# Minibinder design against a Rhodospirillales phasin

A lone tryptophan, set among several phenylalanines, marks the binding site on this phasin family protein from Rhodospirillales. The starting minibinder had 69 residues and was modelled as two helices joined by a short loop. All structures and binding outcomes described here were predicted computationally rather than measured.

Target sequence: MAKAQTTHETETVSFPDFTKAPDFAKMQAEFGKWFGDYAKAFNGKTGMVDFDAIFAAQRKNFETLTAANQVAFEGVKAVAQRQAEIARKAVEEFSKVAKEFAEPASAEEKLVKQAEIAKAGFEQVVANIREITDLVQKSNTEVAGLIQGRVAAQLDEVKAAITKVAKK

Starting binder sequence: SKKKKKKEKKKKKTIIIIILMALSNIAVLLKVAENPGDLEVTQEAQRINMMTNPKLMKILPEVVDDDDD

In silico complex, binder last:
């Protein structure tokens, strides 16, 4: 097929490229369209199998995975933003400490000051670690909740599907 | 009756397929829950979920065509 500069549609992905920067809304829409087209291929007559319920369940699974991916991405973003903030504040604190240490004082007073600076620095590192850990934990808990909810719903749907087949 | 036996065989086959599909889907979901901060695992799970539809389509025609209406 010849490629013309006026047609970018030869660049359309036949299947989604999940390795690029995420566009979750686009991925969800493309999946929905692909899944809908696939479902139409069965032309409706099944007897025992409820294809609409099966495809609805698969769509819900994909939507759950998309939401989980977005939560994970936002978690990574939040950690990166906080790390940058921590770095900026560390530079500001270093400058402040350097000015304080340059003030005239006895050798004994400077040794005490150095110990105070070391203690405060350590306490700040611990606080920063705790804050980053809390951000990661929040993200992980939300992902786990999404998955747990979908697994529970899937099991209910399976029970309903089996019951429906058994009654036929 | 042979018709009743065939219908019961089809029911058992259909139920097994439903269970296998559900277990496959749940396994994929659980893998994401085990690796909640890993975007590559989540994206791989999405890819696998989409590829499950081709496997489903291969199985479903056999189930549908196994019986006369």
């Amino acid at each position: 097929m010849a490629k013309a500069q006026t047609t970018h549609e030869t660049e359309t992905v036949s299947f989604p490229d999940f390795t690029k920067a995420p566009d979750f809304a686009k991925m969800q829409a493309e999946f929905g369209k692909w899944f809908g087209d696939y479902a139409k291929a069965f032309n409706g007559k099944t007897g025992m199998v409820d294809f609409d319920a099966i495809f609805a369940a698969q769509r819900k699974n994909f939507e759950t995975l998309t939401a989980a991916n977005q939560v994970a991405f936002e978690g990574v973003k939040a950690v990166a933003q906080r790390q940058a903030e921590i770095a900026r504040k560390a530079v500001e604190e270093f400058s402040k400490v350097a000015k304080e240490f340059a003030e005239p004082a006895s050798a004994e007073e400077k040794l005490v000051k150095q110990a105070e600076i070391a203690k405060a620095g350590f306490e700040q590192v611990v606080a920063n670690i705790r804050e980053i850990t809390d951000l990661v934990q929040k993200s992980n808990t939300e992902v786990a909740g999404l998955i747990q909810g979908r697994v529970a719903a899937q099991l209910d749907e399976v029970k309903a599907a089996i019951t429906k087949v058994a009654k036929k | 009756s042979k018709k009743k036996k065939k219908k019961e065989k089809k029911k058992k086959k259909t139920i097994i397929i439903i269970i296998l599909m559900a277990l496959s889907n749940i396994a994929v979901l659980l893998k994401v829950a085990e690796n909640p901060g890993d975007l590559e695992v989540t994206q791989e799970a999405q890819r696998i979920n989409m590829m499950t539809n081709p496997k489903l389509m291969k199985i479903l025609p056999e189930v549908v065509d196994d019986d006369d209406d």

Each design was made from, and compared with, the best one so far, called the parent. Changes always refer to the binder.

## The faces of the two helices

The first design combined Ile19Ala+Ala45Leu+Met50Ala. Ile19, in helix 1, had rested on the target's Ile162, while in helix 2 Ala45 met target Leu65 and Met50 met target Phe31 and Phe62. The calculation strongly disfavored this design and gave it no reliable pose. Trimming two hydrophobic side chains and enlarging a small one may have left gaps and crowding, though their effects could not be separated.

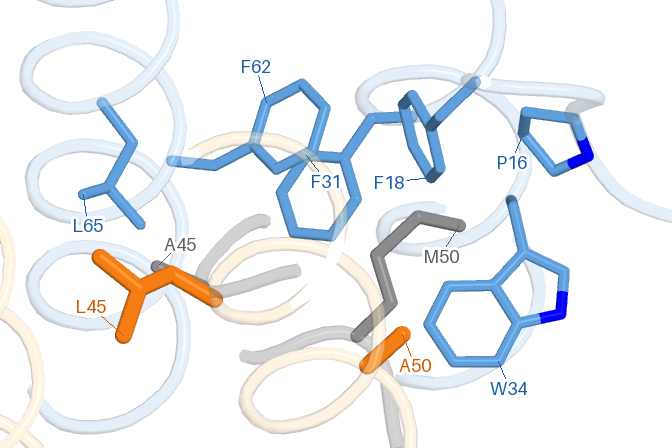
Met50Ala and Ala45Leu are overlaid on the parent's pose, with old side chains in gray, new ones in orange and target residues, including Phe31, Phe62 and Leu65, in blue. Dashes in these pictures mark polar contacts in a single prediction; the description keeps to bonds found in a majority of the models.

Gln43Lys changed a helix 2 residue that only grazed the target's Pro22 and Asn69. It scored level with the parent and was not kept. The lysine found no lasting partner, suggesting a peripheral position.

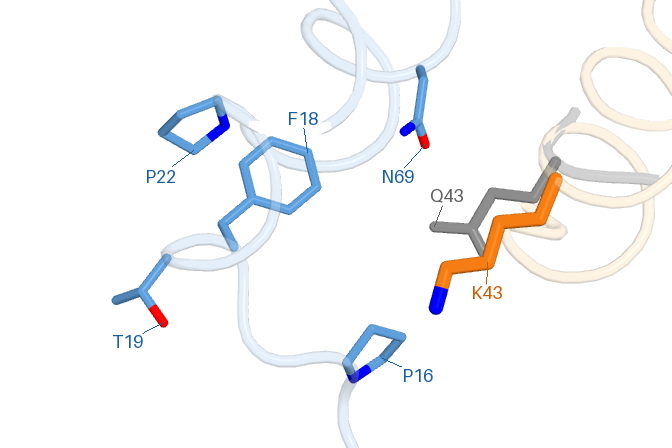
Gln43Lys is shown with target Pro22 and Asn69.

Ile15Asp replaced a helix 1 side chain lying against the target's Ile162 and Val165. It was predicted to bind worse, and the binder could not be placed with confidence. A carboxylate would probably give up water here without finding a polar partner.

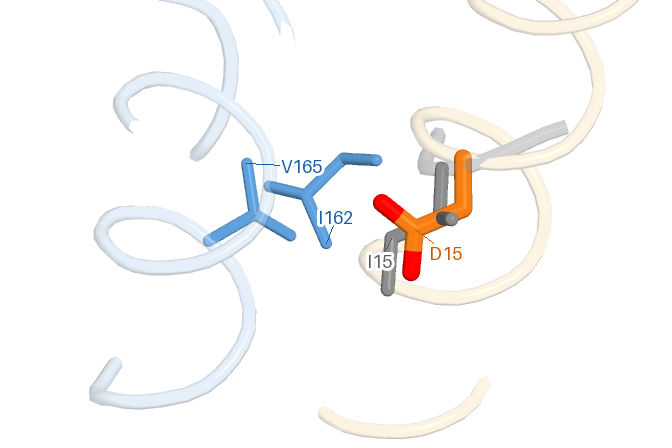
Ile15Asp is overlaid on the parent's pose beside target Ile162 and Val165.

## The ends of the binder

Lys10Arg exchanged one long cation for another where helix 1 touched the target's Met48. Predicted binding was essentially unchanged, and the parent stayed. Arginine made the same contact, presumably because both side chains offer a similar aliphatic stem.

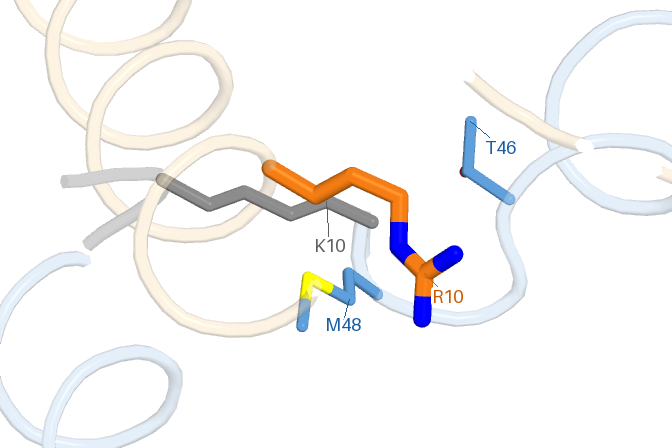
Lys10Arg is shown with target Thr46 and Met48.

One turn earlier, Lys7Phe replaced another lysine resting on target Met48. This design scored above the parent and took its place. Phe7 touched both Met48 and Lys168 of the target, while the binder's Lys11 left those side chains to pack against target Ala166. The ring probably covered methionine and the lysine stem better, and it also removed a like charge near Lys168.

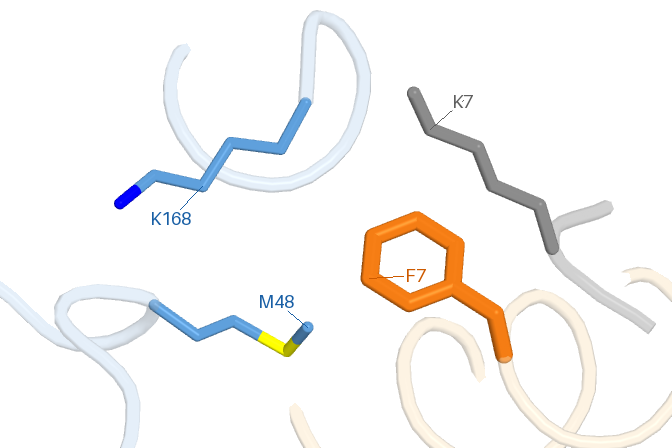
Lys7Phe is shown with target Met48 and Lys168.

Lys10Leu+Pro61Val+Asp68Tyr altered both ends. Lys10 had touched target Met48 and Pro61 target Phe42, while Asp68 had no stable partner. The calculation neither favored nor disfavored the set, which was dropped. Leu10 kept its contact, Val61 added target Phe51 and Tyr68 brushed target Thr46, but the binder's Met57 lost target Tyr38. Extra hydrophobic surface at these margins apparently brought no net return.

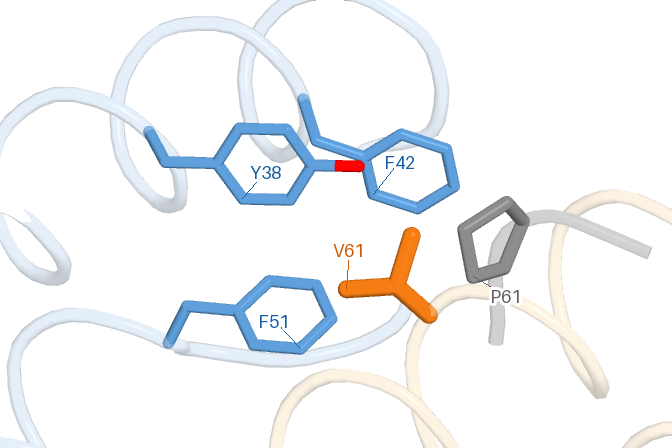
Pro61Val is shown with target Tyr38, Phe42 and Phe51.

Next came Thr14Ile+Gln43Lys+Pro61Lys. Thr14 had lain on the target's Met48 and Val165, Gln43 had skimmed its Asp23, Phe24 and Met27, and Pro61 had met its Phe42. The combination was predicted to boost binding and became the parent. Ile14 added target Val49, Lys43 only grazed target Asn69, and Lys61 kept Phe42 while hydrogen-bonding to the backbone of target Asn43. Since Gln43Lys alone had been neutral earlier, the likelier contributors were the better hydrophobic match at position 14 and the new bond at 61, although neither was tested separately.

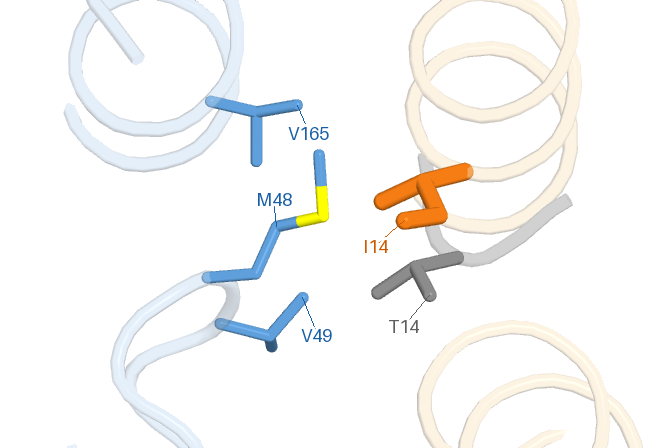
Thr14Ile is shown with target Met48, Val49 and Val165.

## The connecting loop and helix 2

Ala33Val+Pro36Ile lay at the turn between the helices, where Ala33 touched target Ile147 and Pro36 touched target Asn140 and Val143. The pair scored far below the parent and yielded no dependable pose. Valine may have crowded the end of helix 1, or the loop may have needed proline's rigidity.

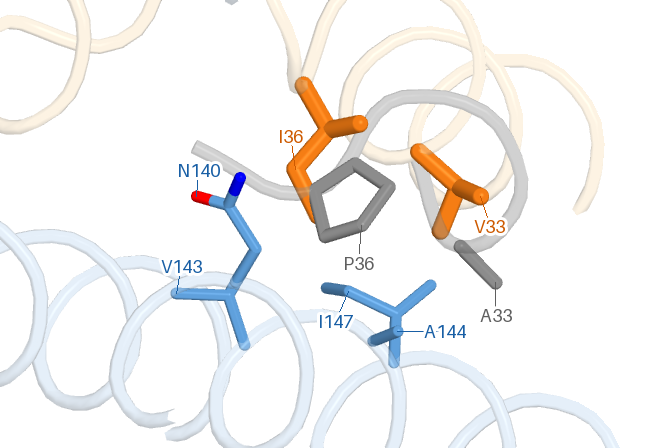
Pro36Ile and Ala33Val are shown with target Asn140, Val143 and Ile147.

Pro54Met changed a proline within helix 2 that touched the target's Trp34 and Tyr38 and made a backbone hydrogen bond to the latter. The calculation favored it, and it was carried forward. Met54 retained only Trp34, and contacts were lost around the binder's loop, while its Ala22 and Asn25 gained target Gln154 and its Leu29 gained target Thr64. These trades did not clearly explain the result. Methionine may have let the helix form more regularly while offering a flexible surface to the indole ring.

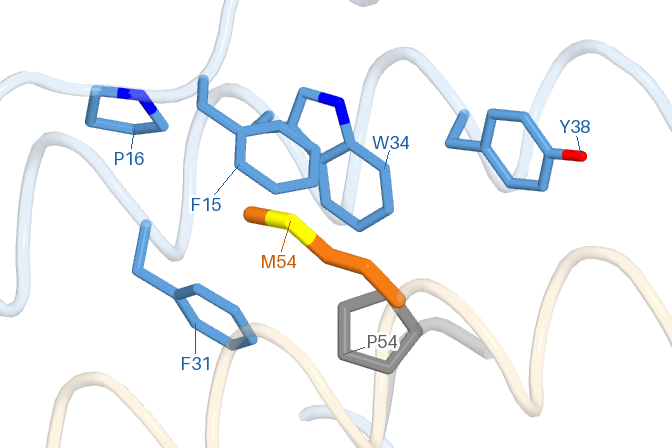
Pro54Met is shown with target Phe15, Phe31, Trp34 and Tyr38.

In Lys43Gln+Gln46Met, the outgoing lysine had by now settled on target Phe24, and the outgoing glutamine lay on target Met27, Phe62 and Leu65. The design scored about the same as the parent and was set aside. Met46 kept the same partners, whereas Gln43 only brushed Phe24 and Met27. Either both changes mattered little or their effects cancelled.

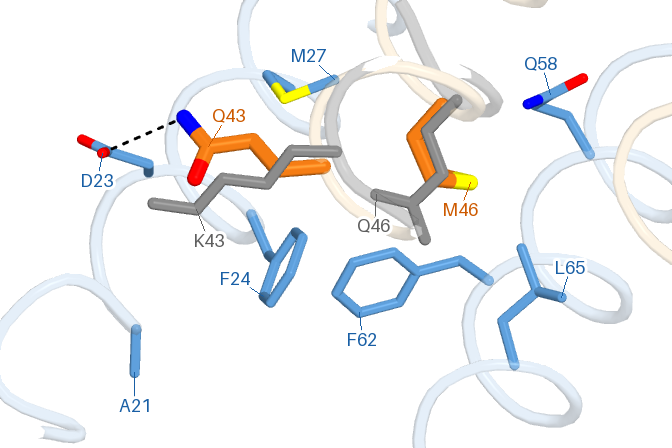
Gln46Met and Lys43Gln are shown with target Phe24, Met27, Phe62 and Leu65.

## The central groove and its flanks

Ala22Tyr put a large ring in mid helix 1, where alanine had touched the target's Gln154 and Val158. It left predicted binding about where it was and was not adopted. Tyr22 kept Val158 and reached target Ala57 and Glu157, but the binder's Ile18 lost target Ala161 and its Gln46 lost target Met27. The ring seemed to fit at some cost to packing elsewhere.

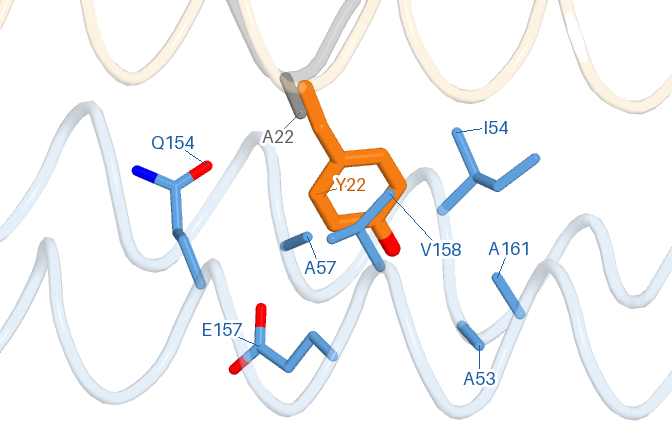
Ala22Tyr is shown with target Ala57, Gln154, Glu157 and Val158.

Ile18Leu+Gln46Met changed one residue in each helix. Ile18 had touched target Ala161, and Gln46 target Met27, Phe62 and Leu65. This design was predicted to bind better and became the parent. Leu18 bridged target Ile54 and Ala161, and Met46 added target Phe24 to its hydrophobic surroundings. Leucine's more distant branch point may have extended its reach, but Met46 now also had Lys43 beside it, unlike in its earlier test, so neither change could take sole credit.

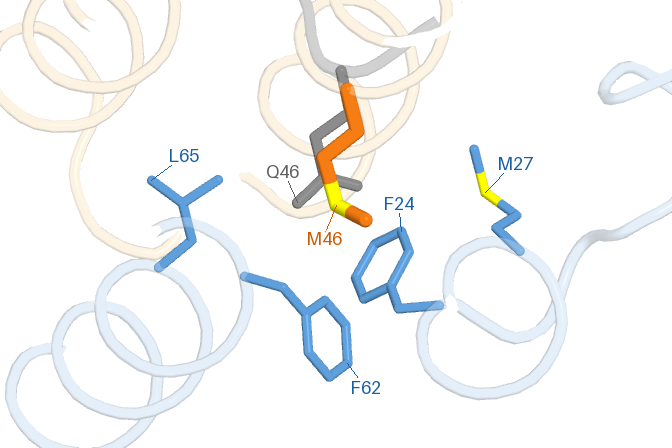
Gln46Met is shown with target Phe24, Met27, Phe62 and Leu65.

Met54Phe+Met57Tyr brought rings into the target's aromatic cluster. In this parent, Met54 touched target Phe15, Phe31 and Trp34, and Met57 touched target Trp34, Phe35, Tyr38 and Phe51. The pair was predicted to diminish binding. Phe54 traded Phe31 for Tyr38, Tyr57 traded Trp34 and Phe51 for target Ile54 and Phe55, and helix 1 lost contacts with target Ile54 and Asn61. Rigid rings probably adapted to this cluster less readily than methionines.

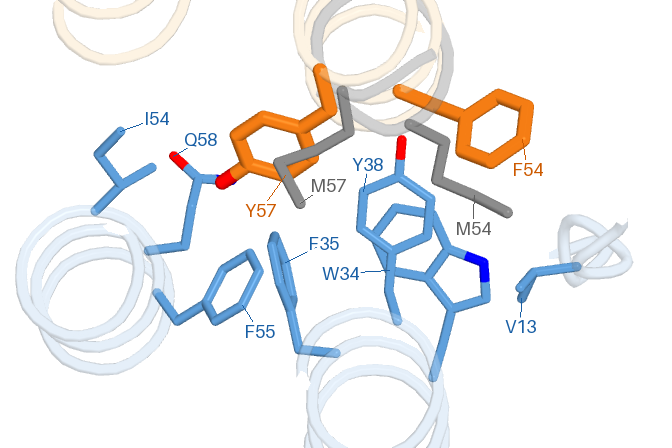
Met57Tyr and Met54Phe are shown with target Trp34, Phe35, Tyr38, Ile54 and Phe55.

Lys11Phe replaced a lysine that lay along the target's Met48, Val165 and Ala166 and hydrogen-bonded to the backbone of its Ala166 and Lys168. The design scored below the parent. Phe11 kept only the packing on Val165 and Ala166. The lysine had probably capped the target's last helix, which a phenyl ring cannot do.

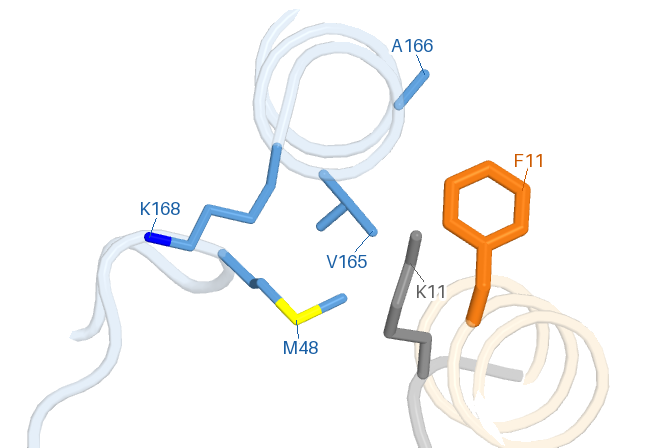
Lys11Phe is shown with target Met48, Val165, Ala166 and Lys168.

Ala22Lys+Asn25Thr+Met54Asn spanned both helices. Ala22 had touched target Gln154 and Val158, Asn25 had hydrogen-bonded to target Gln154 and, through backbone, Asn61, and Met54 had lain among target Phe15, Phe31 and Trp34. The design was predicted to bind much worse. Lys22 formed a salt bridge with target Glu157, but Thr25 merely packed on Asn61, and Asn54 hardly reached the aromatic cluster. The new ion pair apparently could not repay the lost hydrogen bonds and hydrophobic packing.

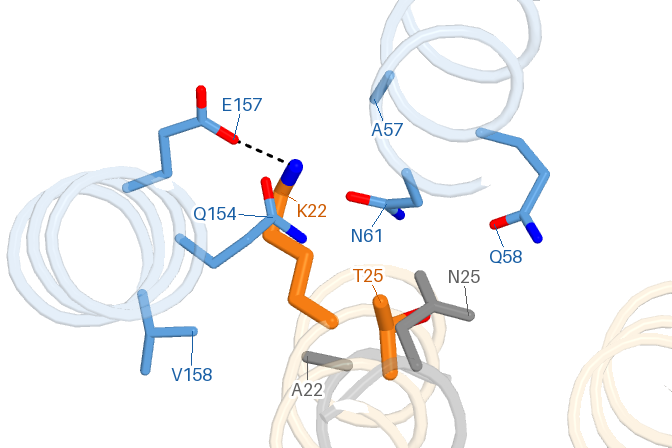
Ala22Lys and Asn25Thr are shown with target Asn61, Gln154, Glu157 and Val158.

Asn25Phe+Ile26Met+Leu39Phe again altered the hydrogen-bonding asparagine, together with Ile26, which lay on target Val151, Gln154 and Leu155, and Leu39, which met target Phe24 and Asn69. The calculation disfavored it by a wide margin, and the binder shifted position. Phe25 packed on target Asn61, Leu65, Arg150 and Gln154 without hydrogen bonds, Met26 kept only Val151, and Phe39 moved to target Pro22. Added bulk may have displaced the helices, though no single change could be blamed.

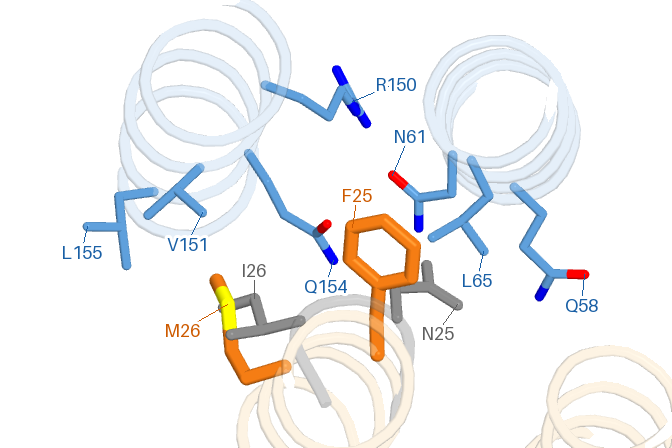
Asn25Phe and Ile26Met are shown with target Asn61, Arg150, Val151, Gln154 and Leu155.

## The whole interface

The best design was the one that introduced Ile18Leu+Gln46Met, having inherited Lys7Phe, Thr14Ile+Gln43Lys+Pro61Lys and Pro54Met. It scored far above the starting binder, and its interface was predicted with confidence.

Final binder sequence: SKKKKKFEKKKKKIIIILILMALSNIAVLLKVAENPGDLEVTKEAMRINMMTNMKLMKILKEVVDDDDD

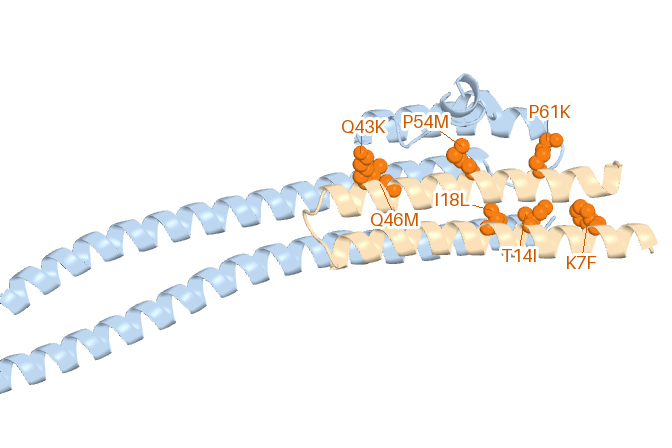
The final complex is shown with the target in pale blue, the binder in pale orange and the side chains that differ from the start as orange spheres.

The predictions favored a hydrophobic stripe along binder helix 1: an aromatic ring at position 7 against target Met48, and aliphatic side chains at 14, 15, 18, 19, 26 and 29 along the target's last helix, from Val165 to Ile147. On helix 2 they favored flexible methionines at 46, 50, 54 and 57 facing the aromatic residues from target Phe24 to Phe62, including Trp34. The best design also retained polar anchors, with Lys11 bonded to the target's C-terminal backbone and Asn25 to its Asn61 and Gln154. Binder positions 10 and 43 appeared tolerant, and 22 accepted tyrosine without gain.

The calculations argued against aspartate at binder position 15, phenylalanine at 11 and proline at 54. With less certainty, because the changes came in groups, they also argued against replacing Asn25, putting rings at both 54 and 57, shortening Ile19 and Met50, enlarging Ala45, or disturbing the turn at Ala33 and Pro36.